# Side-chain changes in a nanobody against a Pvc16 N-terminal domain-containing protein

The starting design is a 115-residue nanobody (VHH) modelled against a Pvc16 N-terminal domain-containing protein from the Bacteroidota/Chlorobiota group. Nothing here is measured experimentally: all structures and binding effects are computational predictions. Residues are numbered sequentially along each chain, without an antibody numbering scheme.

Target sequence: MIYQAVSFLAEQLNHYLKTTDGNSTLASNFTQLRNVAHLTDDEIKNLNNILVTLVNVSEEFTMKNNPNYVRQGDNINYQNAPMYLNLYVLFSSCINTSYEKSLIYLSQIVEFFQGKNTFTKQNSPTTKTGMGDFRLHLDIYSPTFEQANYLWSTLGGKQFPYVLYRVRLVEIQRENVTETRGIIKQVELREKLS

Starting design: QVQLVESGGGLVQAGGSLRLSCAASGFISRILLMYWYRQAPGKEREWVAAINLRAGGAEYADSVKGRFTISRDNAKNTVYLQMNSLKPEDTAVYYCYVDLGGDYWGQGTQVTVSA

Computed backbone of the complex, before any changes:
């Protein structure tokens, strides 16, 4: 679920970048999942990539009810509704040889997610990772300078040009599980729209 | 709002060619990418091709790469899909799609490739 969502976003961004000027030959791994905190000095010297790092996960509290079995309208069965997750996804523009290019790519990341901030199986180009049974909604997260300092300190202390997105993950349920059929059986995560 | 109108579908023999058109109208100045999707009977809708309207770069699904070419005419606000070397597996309803903070789909055009 989490891996598939983050990997999917990296592939969707890479697909978009390949449509921009001079980028038709970008490698499939130009935009890649990488924990920035684990970069070695030798790796940093040779970076020419967009790195995608999951830096925090939180539960969406506004979607929680007290008990799982609270009745809602005509049907209590959907009380086992899928968990909403907030994924804080860091996009780092790591173009060691050209700061100007790193800023151009950063602008393109913002352009892409500004133009398309909701990802579903039906609206997304097919990639190797494919869209799972979930919906993603992206909002830009603007840290304060203090928050950015804490973030980059935990990532190894060397700040790259970056943007941070809050990605709301809603898992789409494949099976219809209801209280009317056998209360606690056949549970799959259900789609929730945000 | 944006309206998308596909045309150019039809019946063609295997190995033949068709050219699909997608004309966009309405509030179109903010469109970044235009896409072609297709849906065969009993299958899920699948992506076929995309084009960046500003830069002109194109991407293709592996199943059509080398056979299909997406292009644009910005003066006419129209995107084309040139389909060559058609196979029976290409039989589907072809949809034009844009992402403008929401999903905008055309009504589709049927392409049928006979053996």
């Amino acid at each position: 679920m989490i891996y598939q969502a983050v990997s999917f976003l990296a592939e969707q961004l890479n697909h978009y970048l390949k449509t921009t000027d001079g980028n038709s030959t970008l490698a499939s791994n130009f935009t890649q999942l990488r924990n920035v905190a684990h970069l070695t000095d030798d790796e940093i010297k040779n970076l020419n990539n967009i790195l995608v790092t999951l830096v925090n996960v939180s539960e969406e509290f506004t979607m929680k009810n007290n008990p799982n079995y609270v009745r809602q309208g005509d049907n209590i069965n959907y009380q086992n509704a899928p968990m909403y997750l907030n994924l804080y996804v860091l996009f780092s523009s790591c173009i060691n040889t050209s700061y100007e290019k790193s800023l151009i790519y950063l602008s393109q990341i913002v352009e892409f997610f500004q133009g398309k901030n909701t990802f579903t199986k039906q609206n997304s180009p097919t990639t190797k990772t494919g869209m799972g049974d979930f919906r993603l909604h992206l909002d830009i997260y603007s840290p304060t300078f203090e928050q950015a300092n804490y973030l980059w300190s935990t990532l190894g202390g060397k700040q790259f040009p970056y943007v941070l997105y809050r990605v709301r993950l809603v898992e789409i349920q494949r099976e219809n599980v209801t209280e009317t059929r056998g209360i606690i059986k056949q549970v799959e995560l259900r789609e929730k729209l945000s | 709002q944006v309206q998308l109108v596909e045309s150019g579908g039809g019946l063609v023999q295997a190995g033949g060619s068709l050219r699909l058109s997608c004309a966009a109208s309405g509030f179109i100045s903010r469109i970044l990418l235009m896409y072609w999707y297709r849906q065969a009977p009993g299958k899920e809708r699948e992506w076929v091709a995309a084009i960046n309207l500003r830069a002109g770069g194109a991407e293709y699904a592996d199943s059509v790469k080398g056979r299909f070419t997406i292009s644009r005419d910005n003066a006419k606000n129209t995107v084309y899909l040139q389909m060559n070397s058609l196979k029976p597996e290409d039989t589907a309803v072809y949809y034009c799609y844009v992402d403008l903070g929401g999903d905008y789909w055309g009504q589709g055009t049927q392409v049928t490739v006979s053996a």

The nanobody sits across two stretches of the target, H15 to D21 and E111 to T126, each running from a helix into a loop. In CDR1, L32 and L33 rest on target Y16, and Y35 on target P125. CDR2 lies along target K18 to D21, with salt bridges from binder E59 to target K18 and from binder R54 to target E111. CDR3 meets target K116 and N123. The framework also takes part: Y37 hydrogen-bonds to the target backbone at N123 and S124, E44 pairs with target K121, and W47 lies against target H15 and P125.

## 1. G57->Y

Binder G57, in CDR2, makes a backbone-to-backbone hydrogen bond with target T19. With G57->Y, the nanobody is predicted to be a far looser binder than the starting design. The variant cannot be placed on the target with confidence, so its contacts are unknown. An aromatic ring may be hard to accommodate where the two main chains come so close.

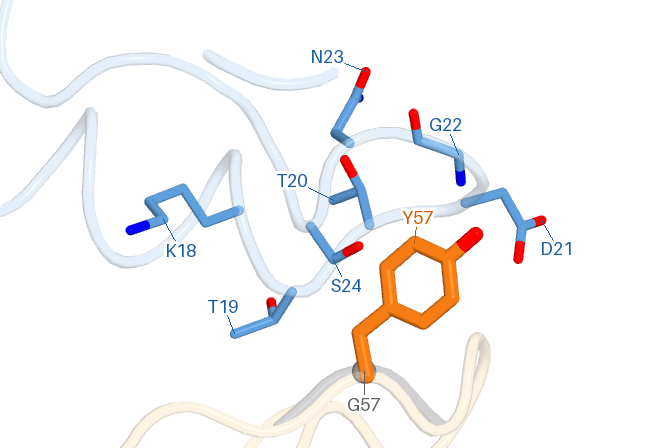
G57->Y near target K18 to S24, with the variant laid onto the earlier pose, the old residue in gray, the new one in orange and target residues in blue. Only one of the repeated predictions is pictured each time, with dashes for its possible hydrogen bonds; the text counts only contacts that most of the models share.

## 2. D103->Y

Binder D103, in CDR3, hydrogen-bonds to target N123. In the presence of D103->Y, predicted binding appears greatly diminished. No reliable pose emerges. A short carboxylate is a natural partner for an asparagine amide, and the much longer tyrosine probably cannot reproduce that geometry.

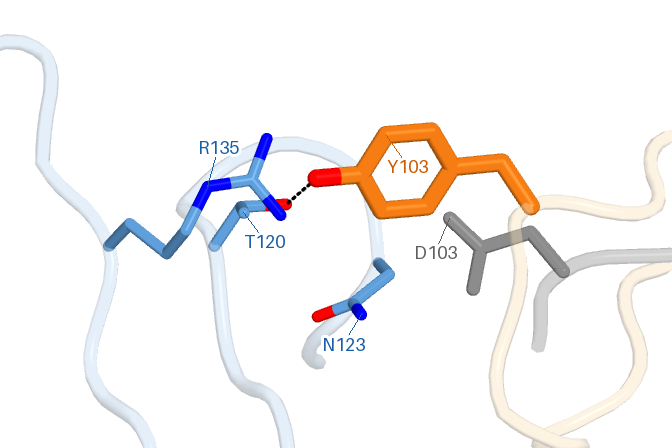
D103->Y with target T120, N123 and R135.

## 3. G57->S

This change puts a small polar side chain on binder residue 57, whose backbone bonds to that of target T19. Carrying G57->S, the binder is expected to attach much less firmly. Its position on the target is again uncertain. Since even serine is costly, the loop may need either the very close approach or the unusual backbone angles that glycine allows.

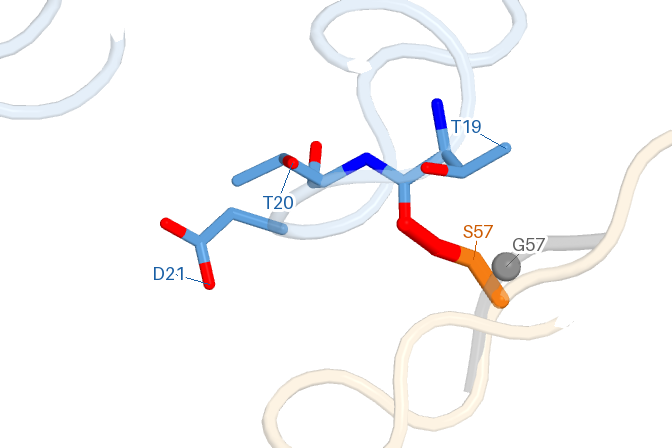
G57->S with target T19, T20 and D21.

## 4. A55->H

Binder A55, in CDR2, rests against target T20 and D21. Given A55->H, the model expects improved binding, and this variant becomes the best design so far.

H55 keeps the contact with T20, gives up D21 and hydrogen-bonds to target E111. Elsewhere, binder L33 gains contact with target F112, binder R54 packs against target E111, and binder Y97 hydrogen-bonds to target N123. The imidazole can donate a hydrogen bond to a carboxylate beyond alanine's reach, which plausibly ties CDR2 to both stretches of the site.

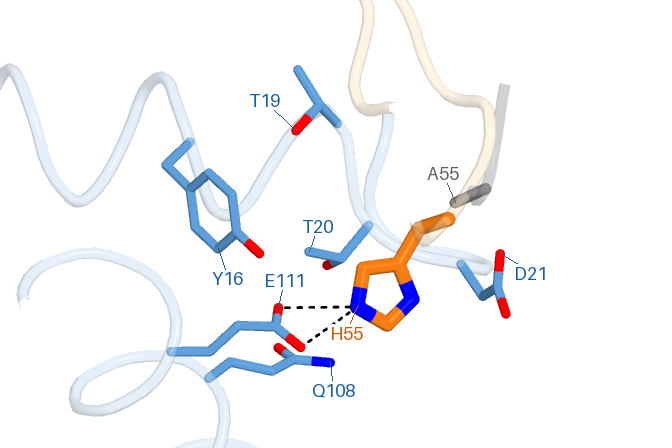
A55->H with target Y16, T19, T20, D21, Q108 and E111.

## 5. G57->H

With H55 in place, binder G57 still bonds through its backbone to target T19. Swapping in G57->H is predicted to leave a far weaker binder than the best design so far.

H57 touches target T19, T20 and D21 and hydrogen-bonds to D21, but the backbone bond to T19 is gone. Binder H55 also switches its hydrogen bond from target E111 to D21. The added contacts apparently cannot make up for the displaced ones, and the poor predictions for tyrosine, serine and histidine together suggest a need for glycine itself.

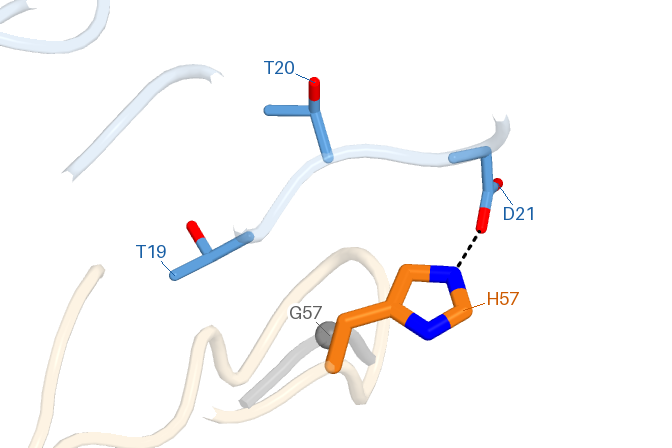
G57->H with target T19, T20 and D21.

## 6. D103->V

Valine is close in size to binder D103, the hydrogen-bonding partner of target N123, but is nonpolar. For D103->V, predicted binding deteriorates sharply relative to the best design so far.

V103 touches N123 without bonding to it, and binder Y37 loses its hydrogen bond to the backbone of the same target residue. Taken with the tyrosine variant, this suggests that the position needs both short reach and a hydrogen-bond acceptor.

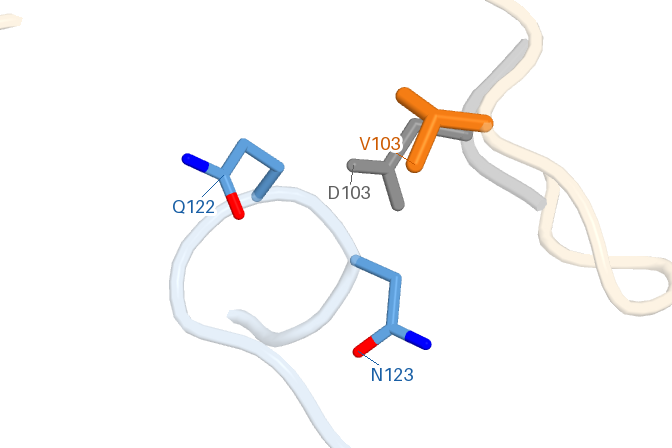
D103->V with target Q122 and N123, the old binder laid onto the new pose.

## 7. Y35->R

Binder Y35, in CDR1, lies against target P125. Y35->R yields what is predicted to be a much looser binder than the best design so far. The model finds no dependable placement for it. Aromatic rings pack well on proline, whereas arginine would remove that ring and bring a positive charge near target K116; either effect could contribute.

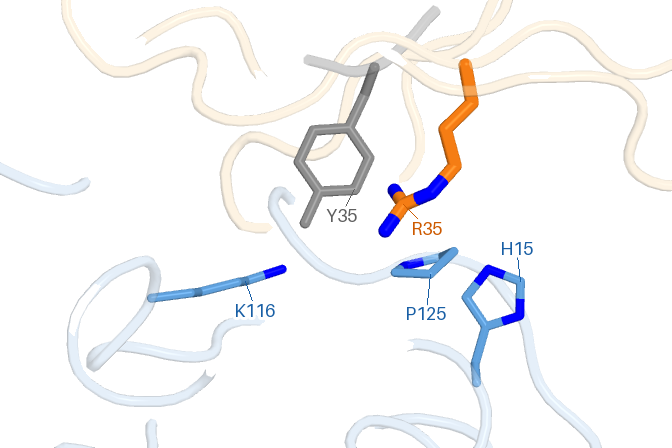
Y35->R with target H15, K116 and P125.

## 8. I28->T

Binder I28, in CDR1, has no consistent contact with the target. With I28->T present, predicted binding appears essentially unaffected, and the change is not kept. T28 also stays clear of the target, which probably explains why a more polar side chain matters so little here.

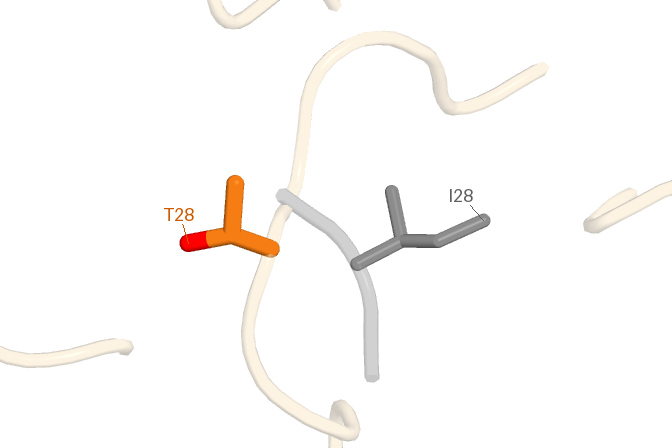
I28->T, with the old binder laid onto the new pose and no target residue close enough to be drawn.

## 9. L32->P

In the best design so far, binder L32 of CDR1 touches target Y16 and E111. Carrying L32->P, the nanobody is expected to hold the target less firmly.

P32 keeps Y16 but trades E111 for target G115, while binder W47 and E59 both stop packing on target H15. Proline is shorter than leucine and constrains the backbone, so it may shift how the nanobody sits well beyond CDR1.

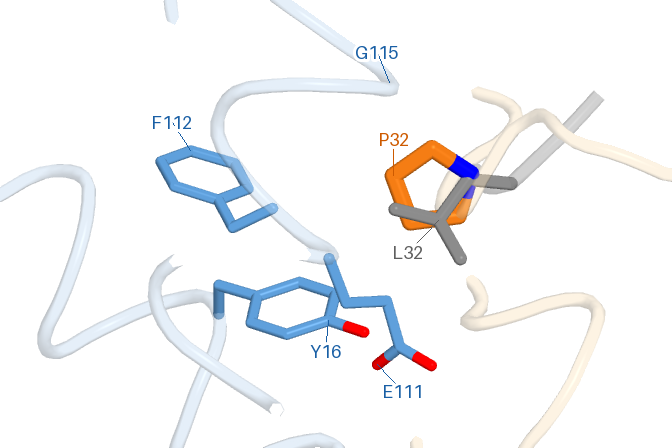
L32->P with target Y16, E111, F112 and G115.

## 10. L33->E

Binder L33 packs against the aromatic rings of target Y16 and F112. Given L33->E, the model anticipates greatly diminished binding. It offers no trustworthy pose for the variant. The likely cause is the cost of stripping water from a carboxylate to press it against a largely nonpolar patch.

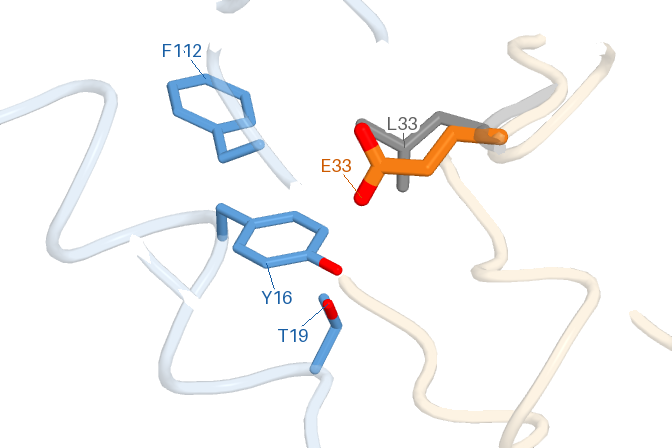
L33->E with target Y16, T19 and F112, the variant laid onto the earlier pose.

## 11. L32->F

This change places an aromatic ring at binder position 32, where leucine touches target Y16 and E111. Swapping in L32->F leaves a binder predicted to be weaker than the best design so far.

F32 keeps E111 and reaches target G115 but loses Y16. Neither proline nor phenylalanine touches Y16 and E111 together, suggesting that leucine's shape matters more than hydrophobicity alone.

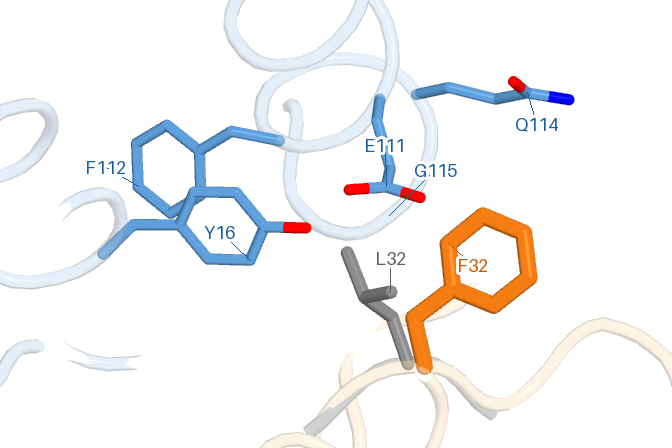
L32->F with target Y16, E111, F112, Q114 and G115.

## 12. Y97->M

Binder Y97, at the base of CDR3, packs against target N123 and hydrogen-bonds to it. For Y97->M, predicted binding improves, and the variant, which retains H55, becomes the best design so far.

M97 still touches N123 but has no hydrogen bond to it, and binder D103 now packs against N123 as well. A slimmer, flexible side chain may let CDR3 settle more closely around this asparagine, although the contacts alone do not fully explain the gain.

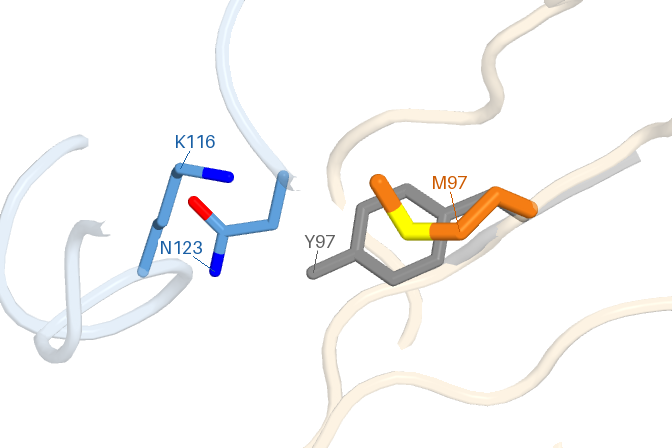
Y97->M with target K116 and N123.

## 13. H55->A

This change restores the starting residue in the design that now carries M97, replacing the binder histidine that touches target T20 and bonds to target E111. H55->A gives a binder computed to be looser than the best design so far, so H55 stays.

A55 keeps only T20. Packing is also lost between binder L32 and target Y16, binder L33 and target F112, and binder R54 and target E111. This largely mirrors variant 4 and supports the inference that H55 helps seat its neighbors.

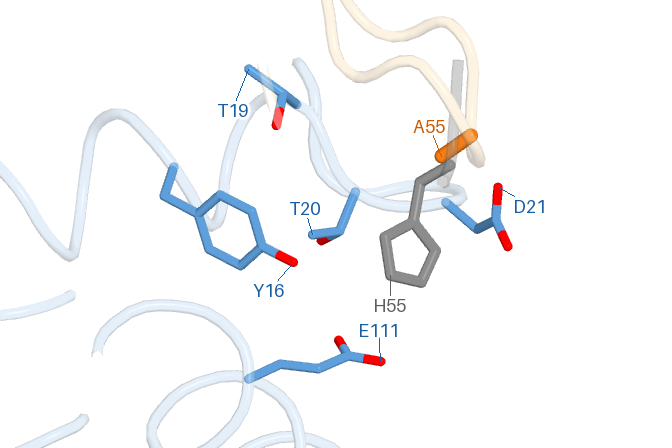
H55->A with target Y16, T19, T20, D21 and E111.

## 14. D99->Y

Binder D99, in CDR3, touches target K116 and forms a salt bridge with it. In the presence of D99->Y, predicted binding appears enhanced. The change joins H55 and M97 in the best design so far.

Y99 lies along target G115, K116 and T118 and hydrogen-bonds to target N117 and T118, while binder L32 gains contact with target F112. Salt bridges near solvent often contribute little net stability, so a ring that covers the end of the helix and bonds to the following loop is plausibly worth more.

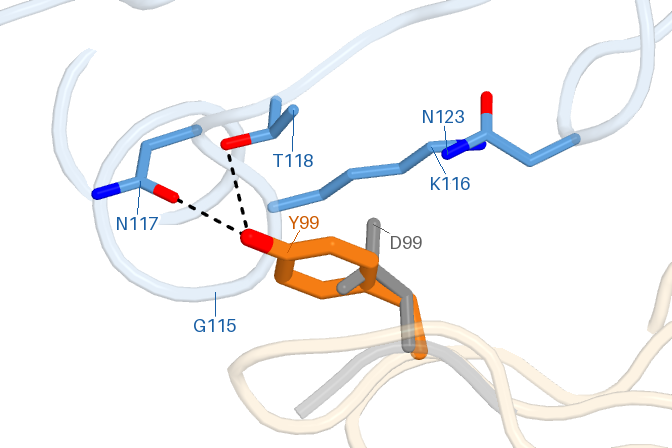
D99->Y with target G115, K116, N117, T118 and N123.

## 15. L33->G

This change removes the side chain that binder L33 rests on target Y16 and F112. Carrying L33->G, the binder is predicted to attach less firmly than the best design so far.

G33 makes no lasting contact with the target, and binder Y35 loses a hydrogen bond it had formed with target K116. Glycine probably leaves the aromatic patch uncovered and may loosen CDR1.

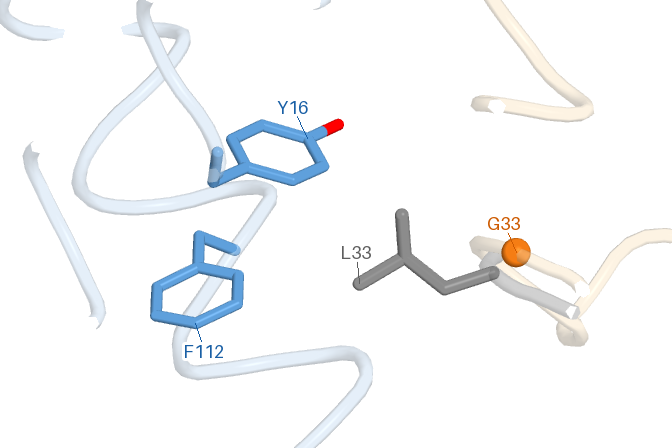
L33->G with target Y16 and F112.

## 16. E59->D

Binder E59, in CDR2, hydrogen-bonds to target H15, packs on target K18 and T19, and forms a salt bridge with K18. Given E59->D, the model expects binding to be about the same, and E59 is retained.

The shorter D59 loses the packing but keeps both the hydrogen bond and the salt bridge. The carboxylate therefore seems more important than the length of the chain carrying it.

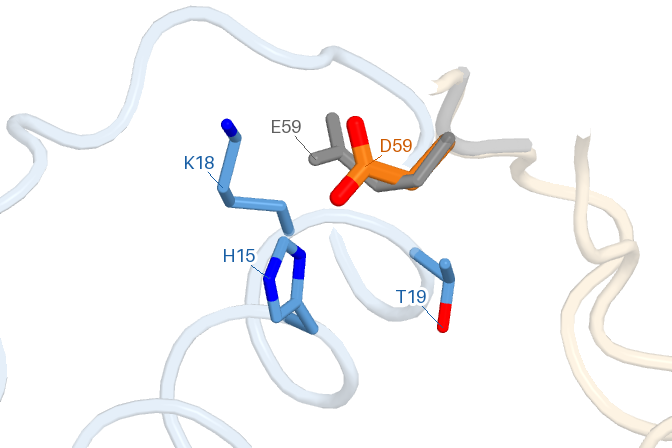
E59->D with target H15, K18 and T19.

## 17. L33->I

Isoleucine is a differently branched isomer of binder L33, which contacts target Y16 and F112. Swapping in L33->I is predicted to leave a binder about as good as the best design so far, and the change is not carried forward.

I33 touches both rings, and binder N52 gains contact with target Y16. Set beside glutamate and glycine, this suggests that the patch needs nonpolar bulk but tolerates either branching pattern.

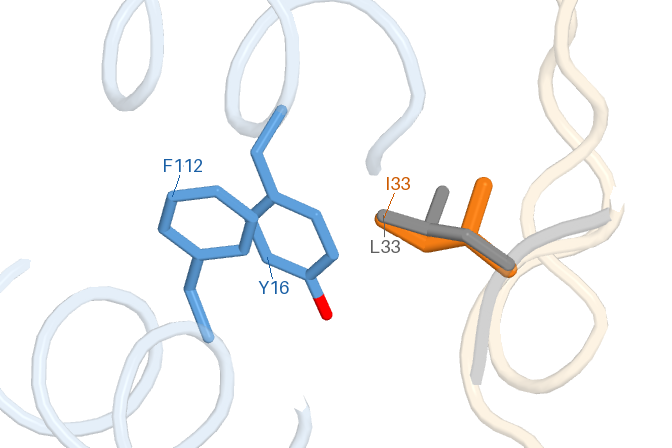
L33->I with target Y16 and F112.

## The resulting design

The best design overall is variant 14, which combines A55->H, Y97->M and D99->Y. It is predicted to bind far better than the starting design, and its interface is modelled with confidence.

Final sequence: QVQLVESGGGLVQAGGSLRLSCAASGFISRILLMYWYRQAPGKEREWVAAINLRHGGAEYADSVKGRFTISRDNAKNTVYLQMNSLKPEDTAVYYCMVYLGGDYWGQGTQVTVSA

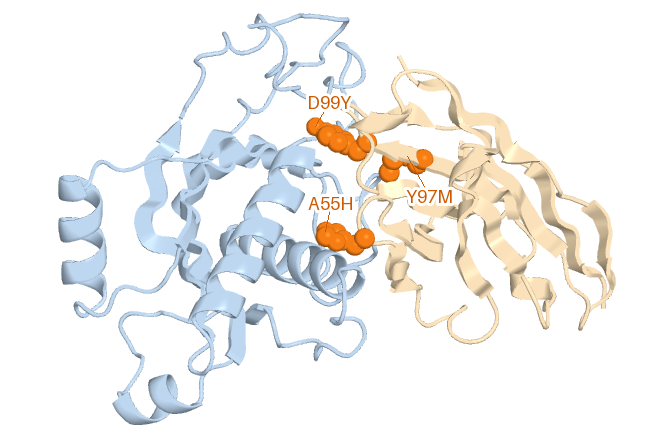
The whole final complex, with the target in pale blue, the binder in pale orange and the side chains that differ from the start as orange spheres.

## What this target wants from a binder

Over target Y16 and F112, the predictions favor medium-sized aliphatic side chains: leucine at binder position 32, and leucine or isoleucine at 33. In CDR2 they favor glycine at 57 for the backbone bond to target T19, histidine at 55 to reach target E111, and an acid of either length at 59 for target H15 and K18. Along the target's second stretch they favor tyrosine at binder position 35 against P125, tyrosine at 99 across G115 to T118, and methionine at 97 with aspartate at 103 around N123. Binder Y37, E44, W47, N52 and R54 also contact the target throughout the retained designs, but their importance is untested.

The predictions argue most strongly against adding a side chain at binder position 57, replacing D103 with tyrosine or valine, and introducing glutamate at 33 or arginine at 35. Proline or phenylalanine at 32, glycine at 33 and alanine at 55 carry smaller but clear predicted costs. Polar contacts need to be judged individually: the modelled interface benefits from changes that give up a hydrogen bond at 97 and a salt bridge at 99, yet suffers badly from those that remove the hydrogen bonds at 57 and 103.